# Mutating a nanobody against signal peptidase I

The target is signal peptidase I from Candidatus Venteria ishoeyi, possibly a single domain of it: MLLLYSGISEVTAEIILDGDLSCIDYADVRILGGNSLDPALKPGERLLFIGGYYQCNPAKTGDLVLYRWGDTKNVAKFVRGVGGDLFAVREIAPDQWRLELNGQALLNSLDGDYVLSEKRSRFIRMFARKIKKDEVLLLGDKTDGSHDSTRFGLVRVNKLAGRLFSLTRKVYKR

The starting nanobody, numbered sequentially and not by an antibody scheme, is: EVQLVESGGGVVQPGGSLRLSCVASRITFSIYFIAWYRQTPGNQRDWLATIFDEDLTIYADSVKGRFTVSRDNAKNTVYLQMNSLRPEDTALYYCRDMRTKYWGQGTLVTVSS

The two are predicted to dock like this:
């Protein structure tokens, strides 16, 4: 973003969020520390956290979310499947299990297939079914898995802490 | 421990302008995550706008283009510039720290001819 000096101490940038904004109840800026969202997002990127967003809004594929795993760890992941989607985990070759949605390969931000080893696939295969209305599939951008649904399964929308935006990526106005 | 004090409310004619101030105390939070709300009698508080880290603001559709949030870090103050005021903007206006969720006491804005 280009900063324009106009004789005031700061230039305010505007990001337009879709959905019902009346449910915003908490906000913070965080620095991405891990690499599970590489290549989509690099460590060190600034993320705007908007708490309360999912109290009034459905989760959508492509949303970047903060999920509270356990009592002490928050993870940032992409929503890659939502209620109504048919989630499958299919063996495409020995020791290669592909994540699929609605009969098609699930893709990361660079159109790469999510492919897991046999060992890494065992847990998430138990969740291969139609995703319930109140559930989401959360994935990092690393195609061989990360600390995401491949480790903790489908999660309930009401357990999402909020929505994230990258402050270093383009945000289209509505 | 957070103390927020709004000021700048008053009576203004339709089409007029006011600038509200929200002064924050306490070193442990900054003015970077301040939201403005308003409340009319018998209604819940309506979110209006939030200012985040120094360059980012978001606005409710009802005020976008008429209201602007800004801040002055040296004065530990966040401003709400309200232009093109309408009678329906009459309300008690609050600022809120979005990290601690504490509210200020409110400042009354009345828009009437």
């Amino acid at each position: 973003m280009l900063l324009l000096y106009s004789g005031i101490s700061e230039v305010t940038a505007e990001i337009i969020l879709d959905g019902d904004l009346s449910c915003i109840d908490y906000a913070d800026v965080r620095i991405l520390g891990g690499n599970s969202l590489d290549p989509a997002l690099k460590p060190g990127e600034r993320l705007l956290f908007i708490g309360g967003y999912y109290q009034c809004n459905p989760a959508k594929t492509g949303d970047l979310v903060l999920y509270r795993w356990g009592d002490t760890k928050n993870v940032a992941k992409f929503v890659r499947g939502v209620g109504g989607d048919l989630f499958a985990v299919r063996e495409i070759a020995p020791d290669q299990w592909r994540l699929e949605l609605n009969g098609q390969a699930l893709l990361n931000s660079l159109d790469g297939d999510y492919v897991l080893s046999e060992k890494r696939s065992r847990f998430i295969r138990m969740f291969a079914r139609k995703i319930k209305k109140d559930e989401v599939l959360l994935l990092g951008d690393k195609t061989d898995g990360s600390h995401d649904s491949t480790r903790f399964g489908l999660v309930r929308v009401n357990k999402l802490a909020g929505r994230l935006f990258s402050l270093t990526r383009k945000v289209y106005k509505r | 421990e957070v103390q927020l004090v709004e000021s700048g409310g008053g009576v203004v004619q339709p089409g007029g302008s006011l600038r509200l101030s929200c002064v924050a105390s306490r070193i442990t939070f900054s003015i970077y995550f301040i939201a403005w709300y308003r409340q009319t009698p018998g209604n819940q508080r309506d979110w209006l706008a939030t200012i985040f880290d120094e360059d980012l603001t978001i606005y409710a559709d009802s005020v976008k283009g008429r209201f602007t949030v800004s801040r002055d870090n040296a004065k530990n103050t966040v401003y709400l510039q309200m232009n093109s005021l309408r009678p329906e903007d009459t309300a008690l206006y609050y600022c809120r720290d979005m990290r601690t969720k504490y509210w200020g006491q409110g400042t009354l804005v009345t828009v009437s001819s």

Every structure and binding effect described here is a computational prediction, not a measurement.

1. Looking at the nanobody mutations L56→I and R99→Y, the predicted binding verdict is unfavorable. In the parent sequence, L56 in CDR2 rests against target E14 and I15, while R99 in CDR3 grazes target Y26, A27 and D28. The mutant cannot be placed reliably, so its contacts are unknown, although losing a positive charge near D28 may contribute. Neither mutation is carried forward.

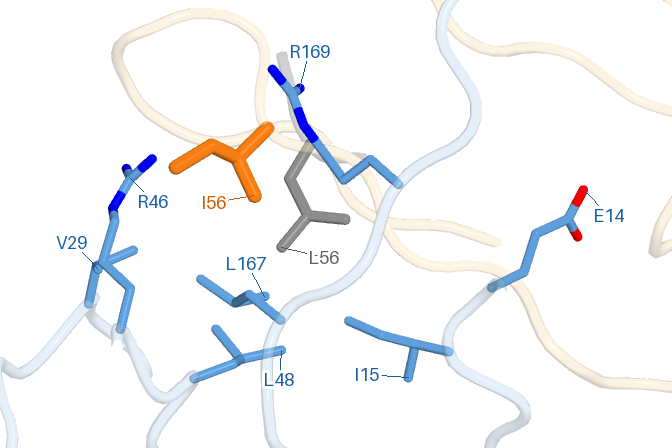
L56→I near target E14 and I15, with the old side chain in gray, the new one in orange and target residues in blue. In every panel, a dashed line is a polar contact in that particular model; the text follows the consensus of the predictions, so the two can differ.

2. As a result of F33→W and D55→Y, predicted affinity decreases. The parent's F33, in CDR1, lies against target A27, D28 and V29, and its D55, in CDR2, only brushes target A13. Both replacements add bulk and could crowd the interface, but no dependable pose emerges to test that idea. The parent sequence stays.

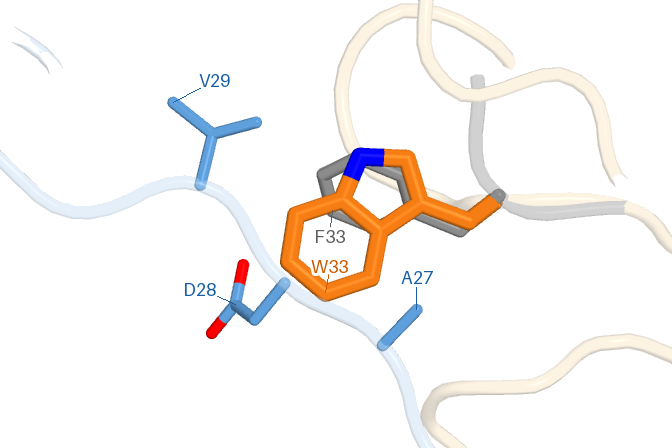
F33→W beside target A27, D28 and V29, with the mutant laid onto the parent's pose.

3. The F33→Y, D53→E and R99→L substitutions reduce modelled affinity for the target. They add a hydroxyl to the ring beside target A27, lengthen the CDR2 acid that forms a salt bridge with target R46, and remove the charge near target D28. The mutant's placement is uncertain, so the loss cannot be traced to one change. All three are dropped.

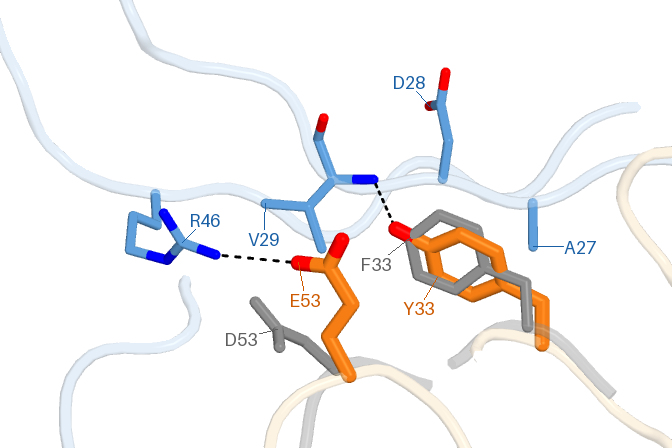
F33→Y and D53→E with target A27, D28, V29 and R46.

4. Looking at I58→K and R99→K, the predicted verdict is strongly favorable. In CDR2, I58 offers only nonpolar contact with target L17. K58 keeps that contact, reaches target L21, and hydrogen-bonds to the backbone of target L17 and G19. Lysine seems suited to this loop because it combines a hydrocarbon stem with a hydrogen-bonding tip. K99 turns a glancing contact into packing and a salt bridge with target D28. The pose shifts, bringing binder F33 to target L48 and binder F52 to target L21. The two lysines share the credit, and this mutant becomes the parent sequence.

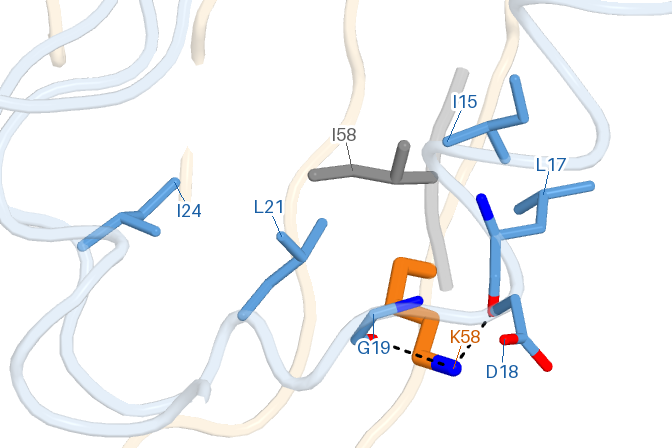
I58→K beside target L17, D18, G19 and L21.

5. As a result of F33→Q, D55→G and L56→I, computed affinity decreases sharply. The parent's F33 now meets target A27, D28 and L48, its L56 meets target A13, I16 and L17, and its D55 has no lasting contact. No reliable pose is found for the mutant. A polar amide probably replaces the ring poorly, and glycine may loosen CDR2. The parent is kept.

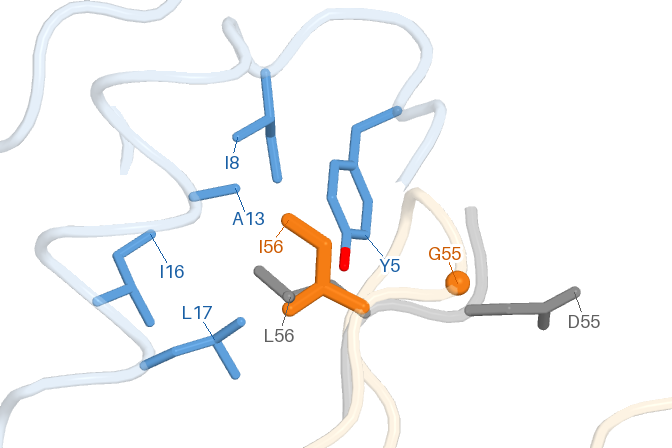
L56→I and D55→G near target A13, I16 and L17, with the mutant laid onto the parent's pose.

6. The F33→S and K99→M substitutions reduce predicted affinity for the target. The small serine scarcely reaches target A27 and gives up the ring's contacts with D28 and L48. Methionine still lies against target D28 but cannot form a salt bridge. In the shifted pose, binder D53 and E54 both pair with target R46, while binder K58 loses its packing with target L17. The new salt bridges apparently do not repay these losses, and the mutant is set aside.

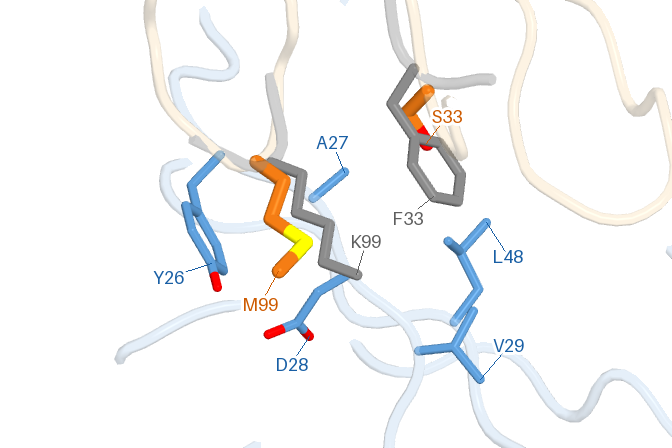
K99→M and F33→S with target A27, D28 and L48.

7. Looking at T50→D and R96→W, the predicted verdict is strongly unfavorable. The parent's T50, in CDR2, lightly touches target I24, and its R96, in CDR3, hydrogen-bonds to the backbone of target D25. The mutant has no trustworthy pose. Putting a charge beside a nonpolar residue and replacing a flexible hydrogen-bond donor with a bulky ring are both plausible costs. Neither change is kept.

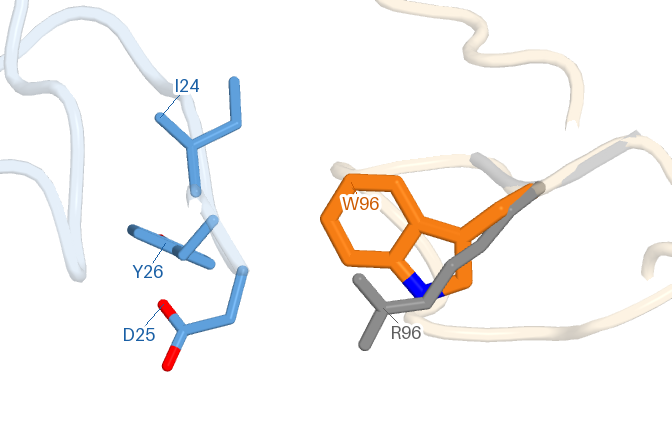
R96→W near target I24, D25 and Y26, with the mutant laid onto the parent's pose.

8. As a result of F33→G, F52→L and L56→N, expected affinity falls steeply. All three parent residues make nonpolar contacts: F33 with target A27 and L48, F52 in CDR2 with target L21 and I50, and L56 with target A13, I16 and L17. Deleting one side chain, shrinking another and making the third polar probably strips away too much hydrophobic surface, though the mutant cannot be positioned with confidence. The parent stands.

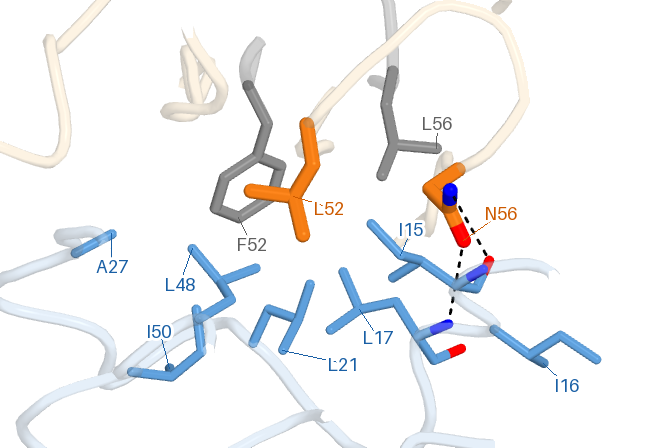
F52→L and L56→N among target I16, L17, L21 and I50.

9. The S30→D, I34→M and E54→P substitutions enhance predicted affinity for the target. In CDR1, S30 has no persistent contact, whereas D30 meets target V29 and forms a salt bridge with target R46, despite lying near the like charge of target D28. Position 34 stays clear of the target, and P54 gives up a faint contact with target L4. As the pose shifts, binder I31 gains target I8 and L167, and binder T50 gains target L21. Binder F33 loses target D28 and L48, and binder F52 loses target L21. D30 offers the most visible explanation, but its effect is not isolated. All three mutations enter the parent sequence.

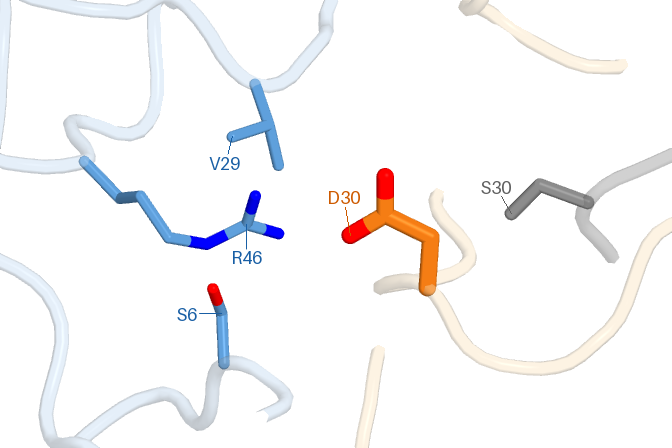
S30→D beside target V29 and R46, with the earlier binder laid onto the mutant's pose.

10. Looking at D53→E, T57→I and M98→Y, the computed binding verdict is unfavorable. D53 only grazes target I8, while E53 hydrogen-bonds to target S6. Position 57 skims target L17 with either side chain. In CDR3, Y98 preserves methionine's contacts with target I24, D25 and A27, including the backbone-to-backbone hydrogen bond with A27, and adds Y26. However, binder I31 loses target I8 and L167, which may outweigh these additions. The parent is retained.

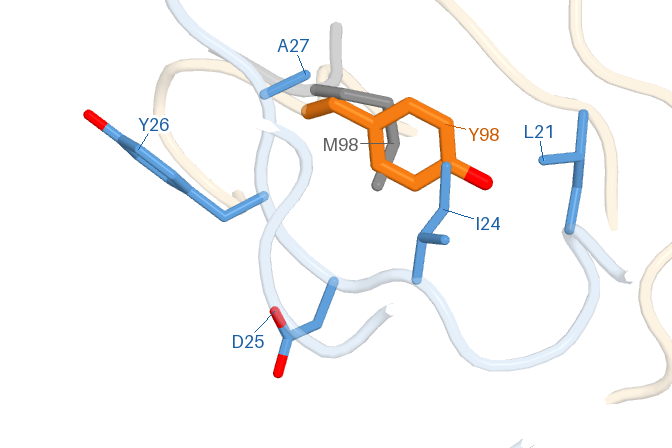
M98→Y along target I24, D25, Y26 and A27.

11. As a result of I31→D, F33→V and D55→N, predicted affinity decreases greatly. The parent's I31, in CDR1, nestles among target S6, I8, V29 and L167. D31 keeps only V29 and adds a salt bridge with target R46. V33 holds target A27 but loses I50, and position 55 remains out of contact. The pose moves, and although binder F52 gains nonpolar contacts, binder R96 loses its hydrogen bond to target D25. An acid seems a poor match for the largely hydrophobic site around position 31. The mutant is discarded.

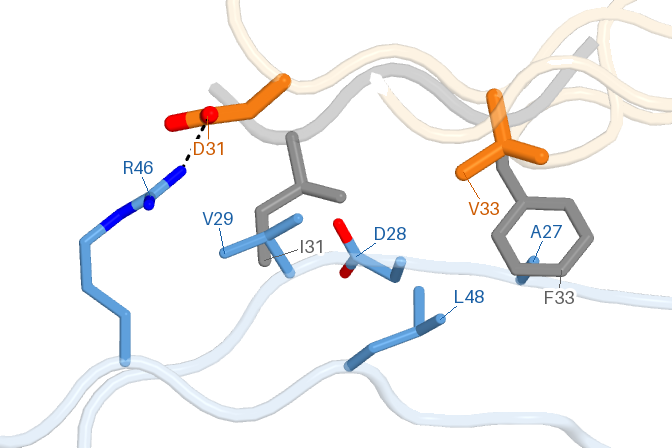
I31→D and F33→V near target A27, V29 and R46, with the parent laid onto the mutant's pose.

12. The F33→V and T100→Y substitutions reduce modelled affinity for the target. Valine again reaches target A27 but not I50, and binder F52 picks up target L21, L48 and I50. Position 100 in CDR3 makes no regular contact before or after. The smaller side chain at 33 is therefore the likelier cause, with the neighboring ring compensating only in part. The parent is unchanged.

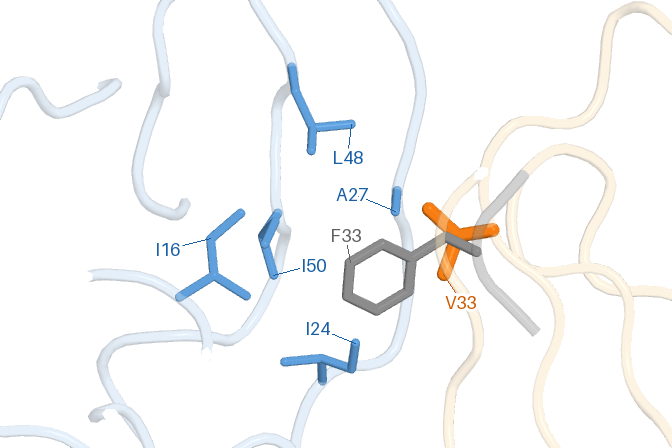
F33→V with target A27, L48 and I50.

13. Looking at I31→D and F33→V on their own, the predicted verdict is strongly unfavorable. Both side chains make the same contacts as in mutant 11, so D55→N is not needed for a large loss. While D31 pairs with target R46, binder D30 loses both R46 and V29, and binder R96 again releases the target D25 backbone. The second acid appears to take over an existing salt bridge while sacrificing isoleucine's packing. The pair is not kept.

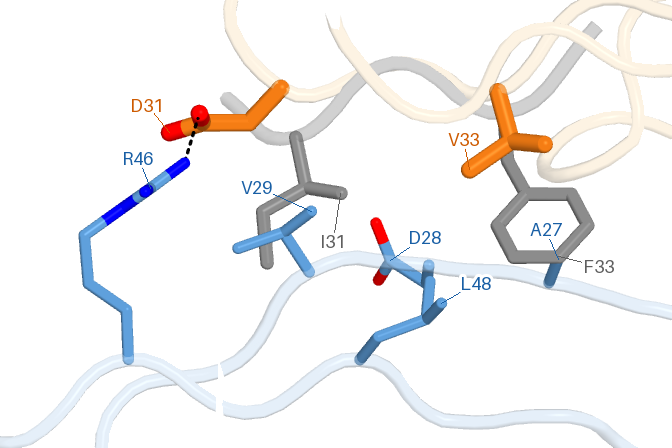
I31→D and F33→V beside target A27, D28, V29 and R46, with the parent laid onto the mutant's pose.

14. As a result of I31→D and Y32→S, computed affinity drops sharply. D31 exchanges all of isoleucine's packing for a salt bridge with target R46, and binder D30 loses R46 and V29 in the shifted pose. Position 32 in CDR1 has no stable contact with either side chain. Because F33 is intact here, the result adds to the case against aspartate at 31, though Y32→S may contribute. The parent remains.

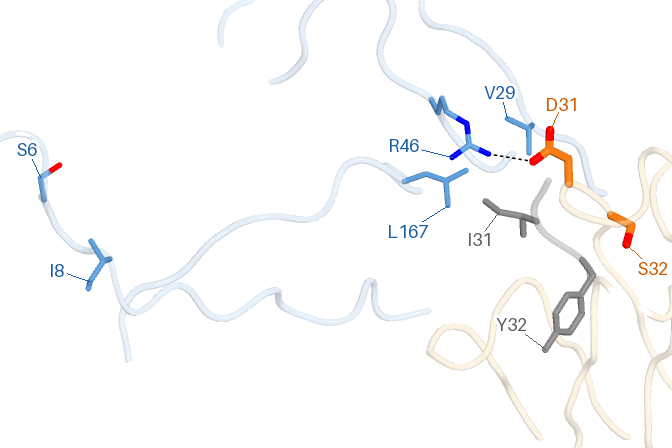
I31→D and Y32→S near target S6, I8, V29, R46 and L167.

15. The Y32→S and F33→V substitutions greatly reduce predicted affinity for the target. V33 loses target I50, as before, but the penalty exceeds that of mutant 12. The pose shifts, binder D30 leaves target V29 and R46, and binder I31 leaves target I8. Although Y32 does not itself engage the target, it may support the CDR1 shape that positions its neighbors. Both mutations are dropped.

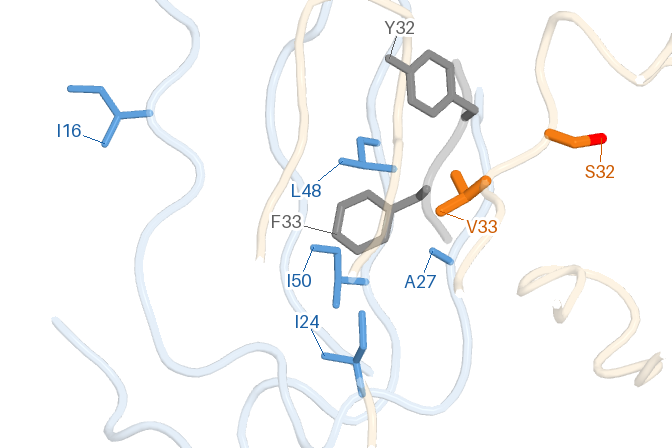
F33→V and Y32→S with target A27, L48 and I50.

16. Looking at I31→V, F33→L and K58→R, the modelled binding verdict is strongly unfavorable. V31 keeps none of isoleucine's contacts, and L33 meets target A27 and D28 but misses I50. R58 still lies against target L17 and L21 and bonds to the L17 backbone, but loses the bond to G19. Binder D30 also parts from target R46 as the pose moves. These conservative changes suggest that length and shape matter as well as chemical class. The parent is kept.

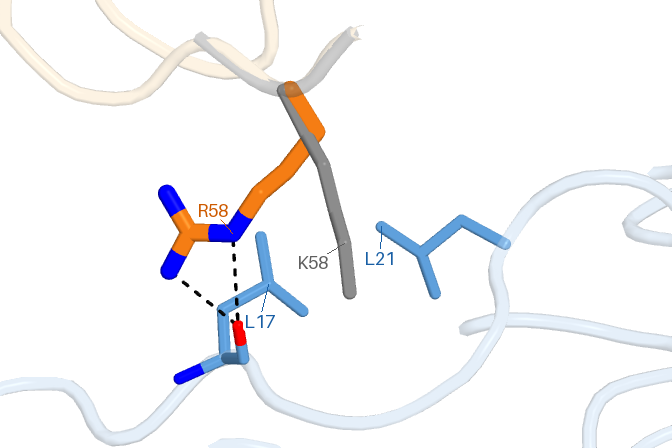
K58→R beside target L17 and L21, with the parent laid onto the mutant's pose.

17. As a result of T50→M, R96→H and M98→Y, expected affinity decreases. M50 adds target I24 to threonine's contact with L21, but W47 in the binder framework loses L21. The shorter H96 no longer bonds to the target D25 backbone. Y98 keeps the backbone hydrogen bond with target A27 while trading packing on A27 for Y26. The losses at positions 47 and 96 plausibly outweigh the gains, and the mutant is set aside.

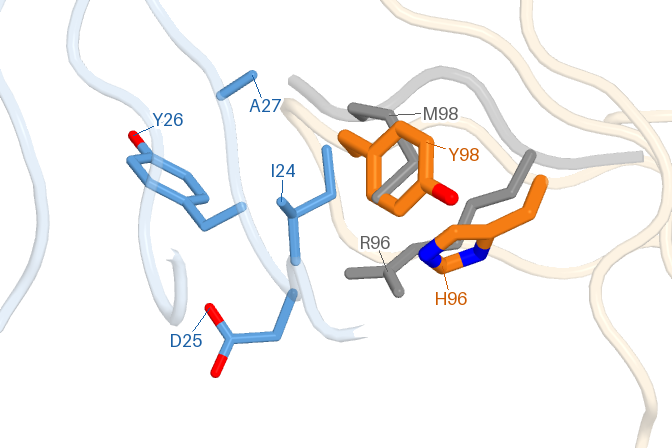
M98→Y and R96→H along target I24, D25, Y26 and A27.

18. The I31→D, K58→E and K101→Q substitutions greatly reduce predicted affinity for the target. They replace the nonpolar anchor near target I8 and L167, reverse the charge beside target L17 and G19, and neutralize the CDR3 lysine that rests against target Y26. No credible pose results. A charged glutamate cannot donate lysine's hydrogen bonds, but I31→D accompanies large losses elsewhere, so the causes cannot be separated. The parent stays.

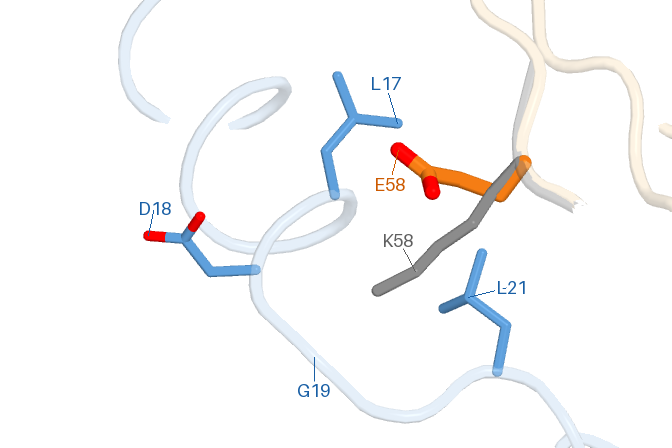
K58→E near target L17, D18, G19 and L21, with the mutant laid onto the parent's pose.

The best design overall is mutant 9, which carries S30→D, I34→M, E54→P, I58→K and R99→K. It is predicted to bind far better than the starting nanobody, and its interface is modelled with confidence.

Its sequence is: EVQLVESGGGVVQPGGSLRLSCVASRITFDIYFMAWYRQTPGNQRDWLATIFDPDLTKYADSVKGRFTVSRDNAKNTVYLQMNSLRPEDTALYYCRDMKTKYWGQGTLVTVSS

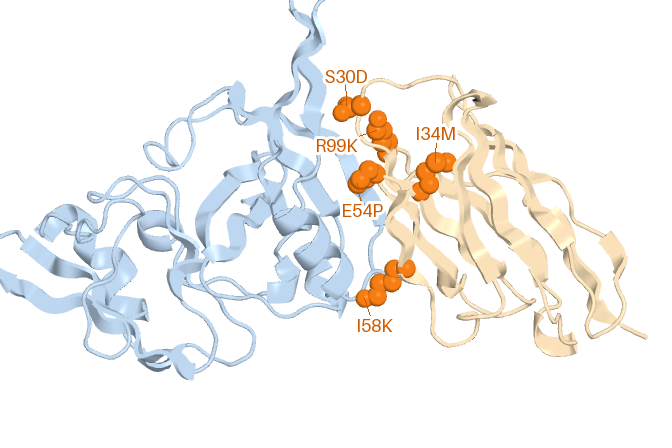
The final complex, with the target in pale blue, the binder in pale orange and side chains that differ from the start as orange spheres.

Against this target, the predictions favor a hydrophobic center bordered by well-placed polar contacts. In the binder, isoleucine at 31 fits among target S6, I8, V29 and L167, and phenylalanine at 33 spans target A27 and I50. Binder F52 covers target I8, I16 and L17, L56 meets target A13, and W47 and T50 flank target L21.

Around this center, the predictions favor an acid at binder position 30 for target R46 and a lysine at 58 for the backbone of target L17 and G19. In CDR3, they favor R96 and M98 bonded to the backbone of target D25 and A27, with K99 against target D28 and K101 against target Y26.

The predictions disfavor an acid or a shorter side chain at 31, every replacement tried at 33, serine at 32, and mutants that give up the backbone hydrogen bonds from 58 or 96. Since every mutant combines changes, these preferences are inferences. The recurring pattern is that a new salt bridge or extra contact does not improve predicted binding when established packing is lost along with it, unless the interface as a whole finds a better fit, as it appears to in mutants 4 and 9.